Scientist: The binder covers a stretch of β-sheet on a SnoaL-like domain-containing protein from Lentilactobacillus. It is a 69-residue minibinder that lays two helices across those strands.

The target sequence is MSEKEQTINQYFQLSDQASKSQAALHSIIELFADDAEIFGATGETCAGTKAITNFFTDFFNRNVKLKHLCHVFMADNHYKAEWAVSGQKKTGDLFALHGYDTYEFDSTNHIKYLKVTIAN

The starting binder is DDDDDDDDERVRSLLRYDRRMARIMRRFARSIVRRYADDPEELERELQLLRDMYAEFEPDVMEAIRRRR

This is the structural model for those sequences.
Amino acid sequence: MSEKEQTINQYFQLSDQASKSQAALHSIIELFADDAEIFGATGETCAGTKAITNFFTDFFNRNVKLKHLCHVFMADNHYKAEWAVSGQKKTGDLFALHGYDTYEFDSTNHIKYLKVTIAN
Amino acid sequence: DDDDDDDDERVRSLLRYDRRMARIMRRFARSIVRRYADDPEELERELQLLRDMYAEFEPDVMEAIRRRR
């Protein structure tokens, strides 16, 4: 398993923890380059550590429980993930989503680009 | 207007979740089977992970269905 595939798998493992663990939240943020960009599924965009921190903090604070499944693959010279998530919001509502991520990495194995697409 | 309206909406919400999750399960299972058709050990491991994801929230859905009416 490549180092980049390991990083993506770690991202999903930490995502199952970050609603209940500040350490897991900080570990997710450390996976991203200081100048990284995230393009979210609803059109949100984040650039740089401060914006990325706010993005993940807001996301994980809205939820009490998350469970992901992912499959990392290569396509179009990019690392990608097909994922699904079940979750419970702090409101008590349950949700499920299916989607795809596209990743780019910098020379130090930090995520420099993440694009999230939700499958219908 | 009593708690009955809230219970009905909660049940409907949980059933919507269950139907969406079932659809996701089928789509993801097809991907798993296609990818690991020649690797029975990995195929079974990946299918078990998918079942585990569904099972994480199944007790809540089944309780809502069985809830007293």

How do the two meet?

Colleague: The binder's first helix runs past the target's L94, A96, H98 and H71, while the second lies over the target's K65, K67 and L69. Every structure and binding effect here comes from computation, not experiment. All mutations are in the binder, and each variant is compared with its parent, the best design so far.

Scientist: Say what L14K with L49W does to the predicted interaction.

Colleague: It loosens it. L14 rests on the target's L94 and L49 on its L69, both leucine-to-leucine contacts. The charged K14 only grazes L94, and the bulky W49 merely brushes the target's C70 and H71. Losing that nonpolar packing plausibly outweighs the contacts gained elsewhere.

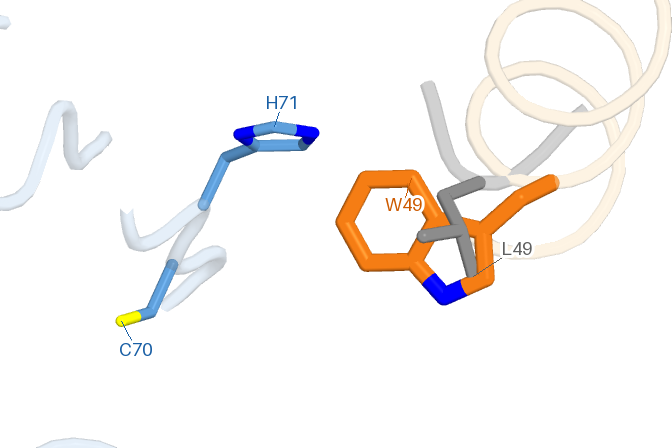
L49W near the target's C70 and H71, with the old binder laid onto the new pose; old side chains are gray, new ones orange and target residues blue. The close-ups each come from a single predicted structure, whose polar contacts are dashed; only those that persist from model to model count as bonds in the text.

Scientist: Would a variant with L50E and E56D outcompete the parent?

Colleague: Plausibly not; they are predicted to be evenly matched. E50 still lies against the target's L69. In shortening E56 to aspartate, the variant moves a salt bridge from the target's K65 to its K67 and makes a backbone hydrogen bond with K65. Either lysine seems an acceptable partner. The starting design remains the parent.

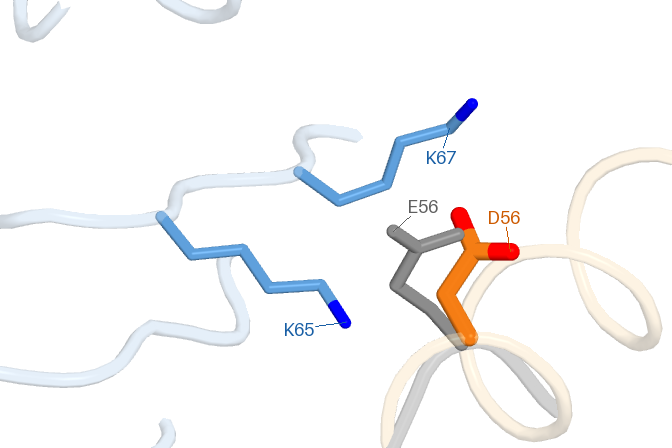
E56D with the target's K65 and K67.

Scientist: True or false: Y17V, I32L, R35H and L50V together would boost predicted affinity.

Colleague: True, it goes up, and all four carry forward. Y17 hydrogen-bonds to the target's S86 and spreads over L94 to A96, whereas the small V17 touches only F95. However, L32 gains a contact with the target's H71, and H35 trades arginine's hydrogen bond for packing on both H71 and F73. V50 stays on L69. A closer fit around H71 may be responsible, though no mutation can be credited alone.

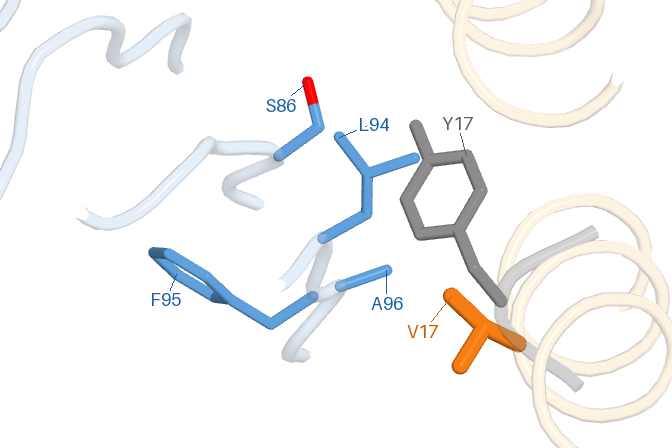
Y17V with the target's S86, L94, F95 and A96.

Scientist: Do I24T and E46F disrupt association with the target?

Colleague: Yes, severely, by the prediction. In the parent, I24 covers the target's A96, L97 and H98, while E46 hardly reaches C70. The variant cannot be placed reliably, so its contacts are unknown. A smaller, more polar threonine may cover that patch poorly, but F46 could also contribute.

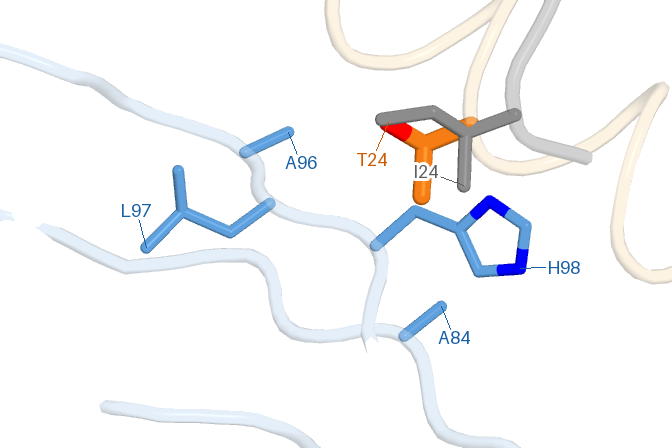
I24T with the target's A84, A96, L97 and H98.

Scientist: Statement: M21W with M53D would impair recognition of the target. True?

Colleague: True, recognition is expected to suffer. W21 keeps methionine's contacts with the target's S86 and A96 and adds A84 and V85. D53 stays on the target's K67 and L69 but loses V85 and S86. A carboxylate beside a leucine may be costly, or the tryptophan may crowd the sheet.

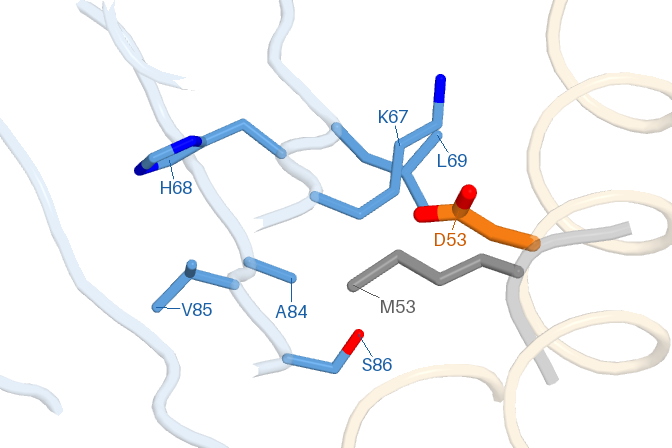
M53D with the target's K67 to L69 and A84 to S86.

Scientist: What do D60A and A64Q do to the interaction?

Colleague: They tighten it in the model, and this variant becomes the parent. A60 gives up aspartate's salt bridge with the target's K65 and most of its contact with L94. Where A64 only skims L94, Q64 packs against it and hydrogen-bonds to the backbone of the target's G92. That longer reach may more than repay the lost bridge.

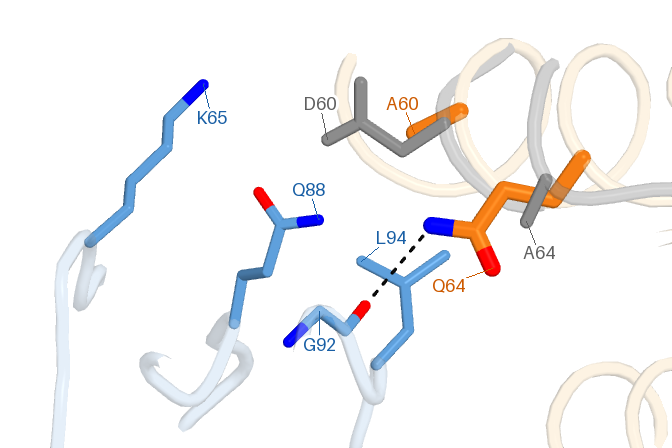
A64Q and D60A with the target's K65, Q88, G92 and L94.

Scientist: Would a variant carrying L49I, E56K, A60S and Q64G outcompete that parent?

Colleague: No, it is predicted to lose badly, and no dependable pose emerges. The parent's L49 and A60 scarcely touch the target, but E56 pairs with the target's K67, and Q64 holds G92 and L94. K56 would bring positive charge toward the target's lysines, while glycine removes the side chain at 64 and tends to destabilize helices. Either could matter.

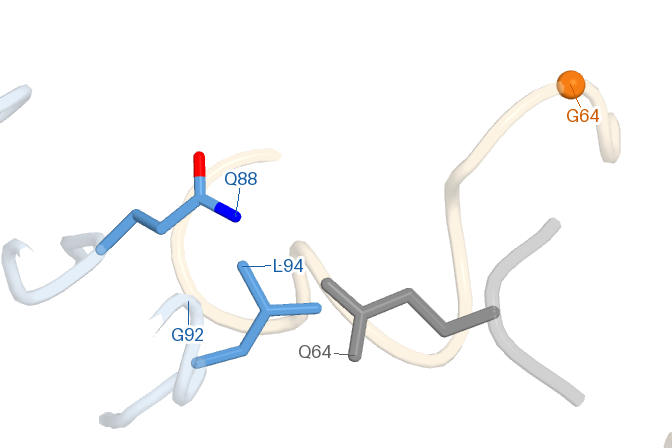
Q64G with the target's Q88, G92 and L94, the variant laid onto the parent's pose.

Scientist: True or false: Y36F, E46H, F57M and Q64M would raise computed affinity.

Colleague: False; it falls sharply. F36 gains packing on the target's H71, and position 46 still just brushes C70. M57 keeps the target's S86 and L94 but loses the F95 contact that the phenyl ring makes. M64 cannot replace glutamine's hydrogen bond to G92 and slips away from L94. The binder's hold on that strand probably weakens.

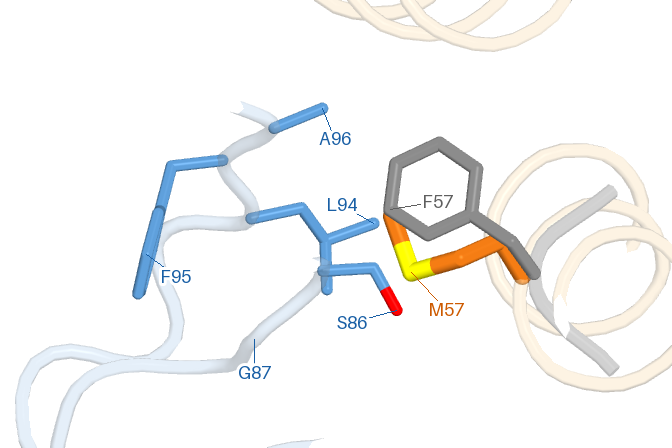
F57M with the target's S86, G87, L94, F95 and A96.

Scientist: Do R20K and R68L disrupt association?

Colleague: No, they are predicted to promote it, and both are kept. K20 donates a hydrogen bond to the backbone of the target's A96, just as arginine does. Neither residue at binder position 68 touches the target consistently. The contacts don't explain this gain.

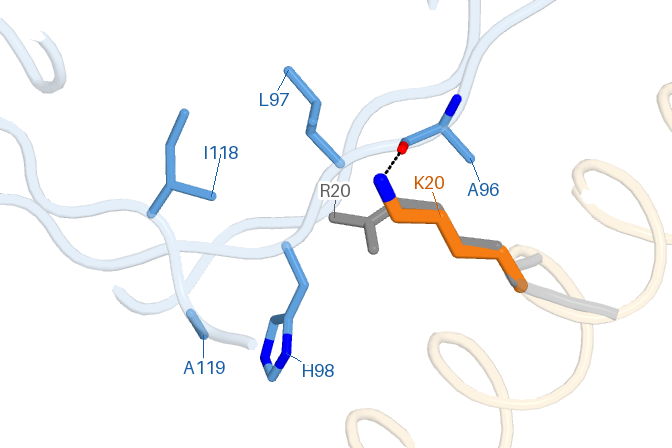
R20K with the target's A96, L97, H98, I118 and A119.

Scientist: Statement: K20N with F57L would impair recognition. True?

Colleague: True, the model has it greatly impaired. N20 loses the hydrogen bond to the target's A96, presumably because it is too short. F57 spans the target's S86, L94 and F95, but L57 retains only S86. Both helices thus give up contacts with the same strand.

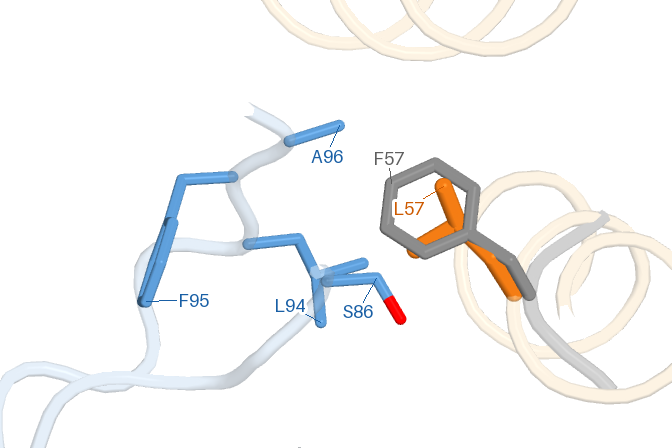
F57L with the target's S86, L94, F95 and A96.

Scientist: Say what R10N, F28Y, S31N and V61Q do to the interaction.

Colleague: They loosen it considerably in the prediction. Binder position 10 stays clear of the target, N31 preserves serine's hydrogen bond to the target's E82, and Q61 remains on L94. Y28 hydrogen-bonds to the backbone of the target's C70 but loses phenylalanine's packing on C70 and H71. The binder's M25, L32 and H35 also lose contacts. The hydroxyl may displace the helix, at a cost that new hydrogen bonds don't cover.

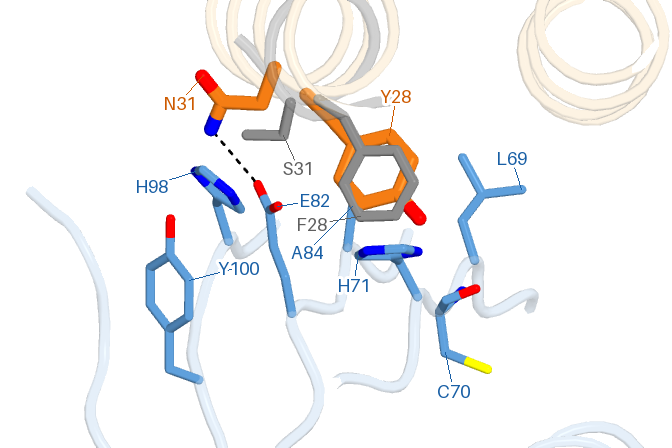
F28Y and S31N with the target's L69 to H71, E82, A84, H98 and Y100.

Scientist: Would M21Q with E58K outcompete the parent?

Colleague: Probably not; the computed result is about even, so the parent stays. Q21 keeps the contact with the target's A96 and replaces methionine's packing on S86 with a hydrogen bond. A polar side chain of similar length seems to fit beside that serine. Binder position 58 has no lasting target contact with either charge.

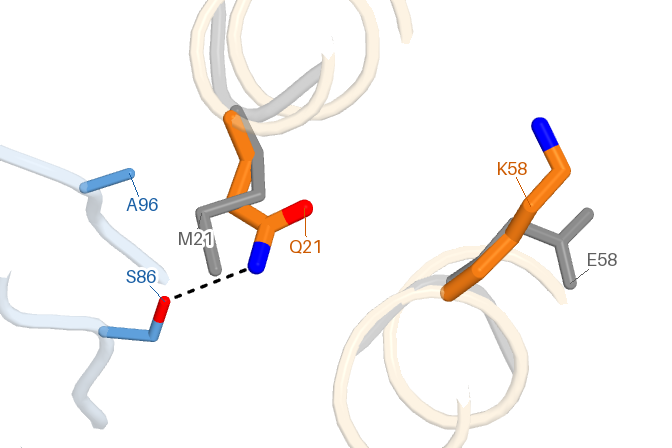
M21Q and E58K, shown with the target's S86 and A96.

Scientist: True or false: L14V, F28S, M53W and F57Y would boost modelled affinity.

Colleague: False; it drops steeply. Binder position 14 is off the target either way. W53 reaches further than methionine, hydrogen-bonding to the target's S86 and the K67 backbone, while Y57 exchanges the target's F95 for G87. But F28 nestles between the target's L69 to H71 and E82 to A84, and S28 only grazes L69. Emptying that site is a likely cost.

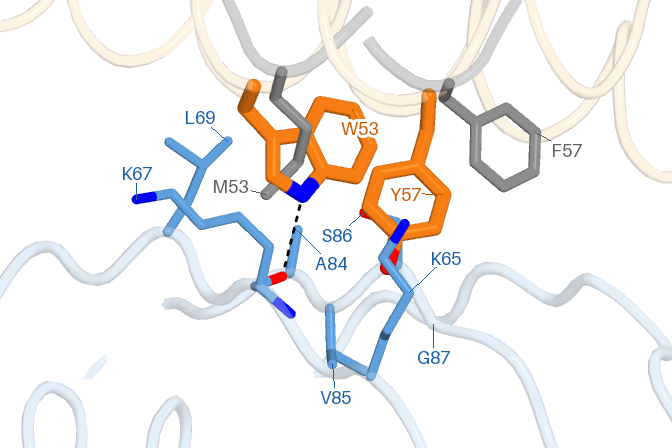
M53W and F57Y with the target's K65, K67, L69 and A84 to G87.

Scientist: Do M53V and M62R disrupt association?

Colleague: No, predicted association is essentially unaffected. V53 loses methionine's contact with the target's H68 but still packs on K67 and L69, which appears sufficient. Binder position 62 makes no steady contact before or after. Neither mutation is kept.

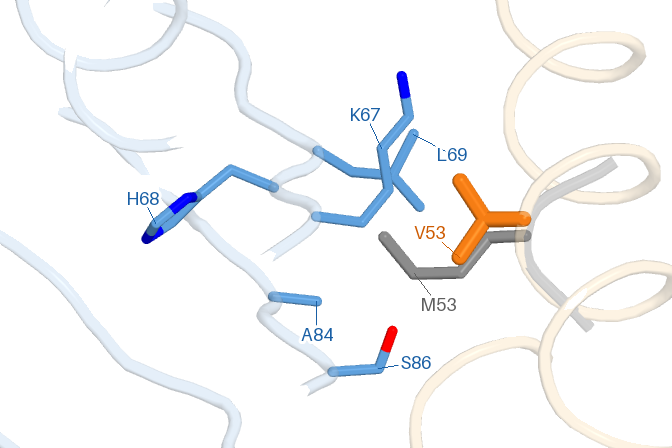
M53V with the target's K67, H68, L69, A84 and S86.

Scientist: Statement: M53V paired instead with E9R would impair recognition. True?

Colleague: Not true; it is expected to stay steady, leaving the parent in place. Binder position 9 is away from the interface, and V53 again holds the target's K67 and L69 without H68. This supports the idea that a small nonpolar residue is enough there.

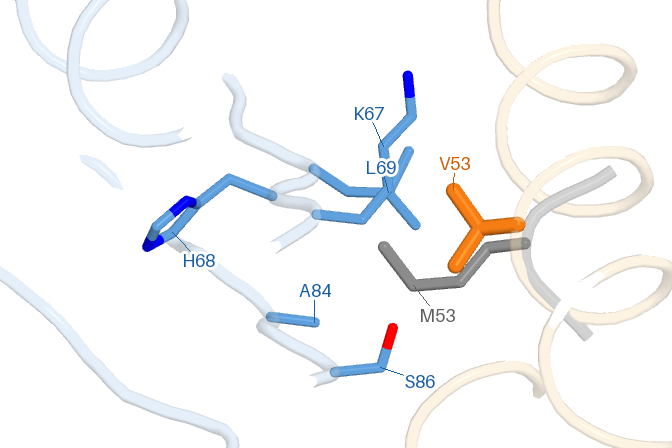
M53V, from the variant with E9R, beside the target's K67 to L69, A84 and S86.

Scientist: What do F28L and S31A do to the interaction?

Colleague: They loosen it greatly, according to the model. L28 keeps the target's L69 and E82 but no longer reaches C70, H71, W83 or A84. A31 lacks the hydroxyl that serine offers to E82. Leucine seems too small to stand in for the ring, though the lost hydrogen bond may share the blame.

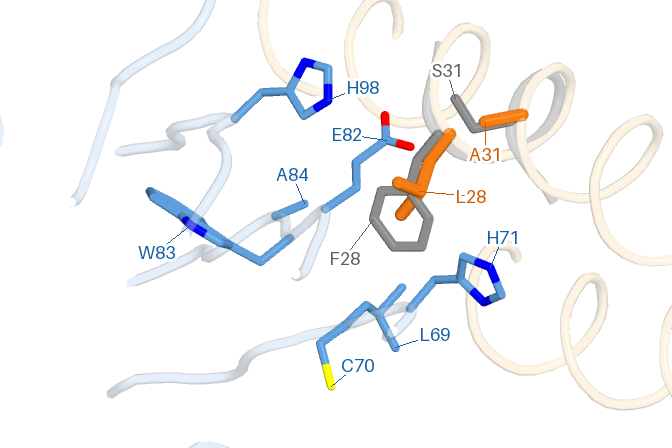
F28L and S31A with the target's L69 to H71, E82 to A84 and H98.

Scientist: Would a variant with R27Q, V50Q, E56Q and F57Y outcompete the parent?

Colleague: No, it is expected to lose by a wide margin. R27 lies on the target's H98 and hydrogen-bonds to the N120 backbone; Q27 makes only a hydrogen bond to H98. Neutral Q56 loses the parent's salt bridge with the target's K65, and Q50 puts a polar group against L69. Y57 preserves phenylalanine's packing and adds a hydrogen bond to the target's F95 backbone, so the other mutations may carry the cost.

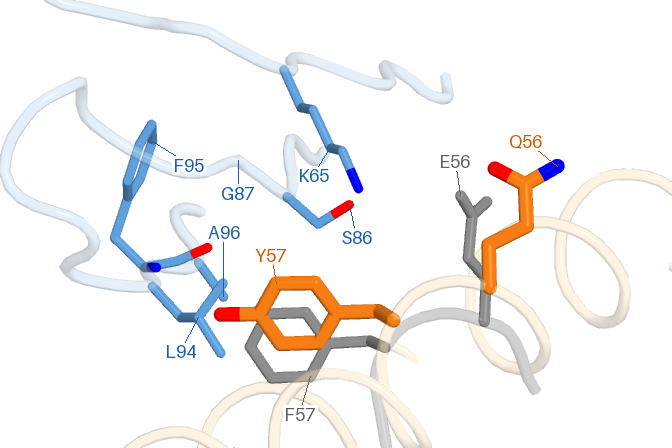
F57Y and E56Q with the target's K65, S86, G87 and L94 to A96.

Scientist: True or false: R27Q, F28W, F57V and V61Y would boost predicted affinity.

Colleague: False; it goes far down. W28 touches the same target residues as phenylalanine, and Y61 stays on L94. Yet Q27 loses the target's N120 and nearly leaves H98, and V57 loses L94 and F95. The binder's M25, L32 and H35 shed contacts too, perhaps because the larger ring at 28 shifts the helix.

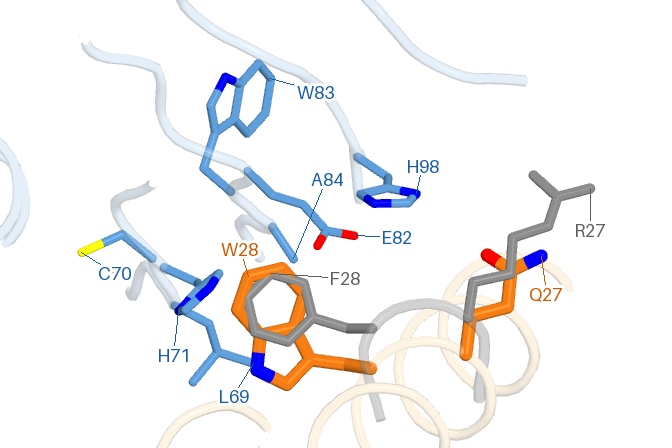
F28W and R27Q with the target's L69 to H71, E82 to A84 and H98.

Scientist: Which design comes out best overall?

Colleague: The one carrying Y17V, R20K, I32L, R35H, L50V, D60A, A64Q and R68L. It is predicted to bind far better than the start, with a confidently modelled interface.

Its sequence is DDDDDDDDERVRSLLRVDRKMARIMRRFARSLVRHYADDPEELERELQLVRDMYAEFEPAVMEQIRRLR

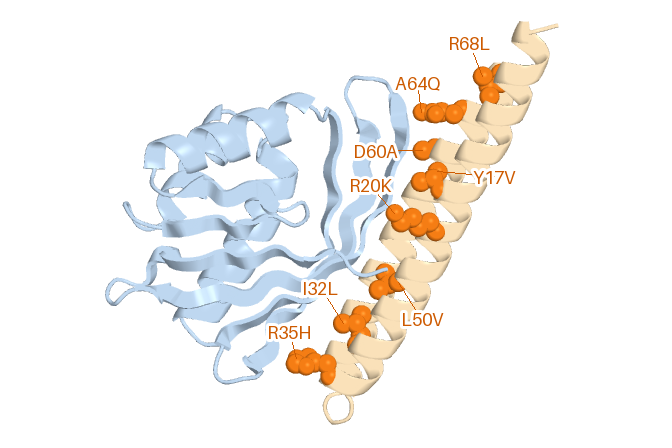
The final complex, with the target pale blue, the binder pale orange and side chains that differ from the start as orange spheres.

Scientist: So what does this target want from a binder?

Colleague: The predictions favor nonpolar packing across the sheet, led by F28 between the target's L69 and A84 strands and F57 over its S86, L94 and F95. Every variant replacing either ring fares far worse, although always with other mutations present. They also favor isoleucine at binder position 24 over the target's A96 to H98, and L32 and H35 around its H71.

Around that core, the favored polar groups are K20, R27 and Q64, long enough to reach the target's backbone at A96, N120 and G92. S31 offers a hydroxyl to the target's E82, and an acid at 56 suits its K65 and K67. Binder position 21 tolerates glutamine, and 53 tolerates valine.

The predictions argue against resizing the two phenylalanines, shortening the side chains that reach the backbone, or removing the negative charge at 56. They also discourage adding bulk or hydrogen bonds at the expense of existing packing.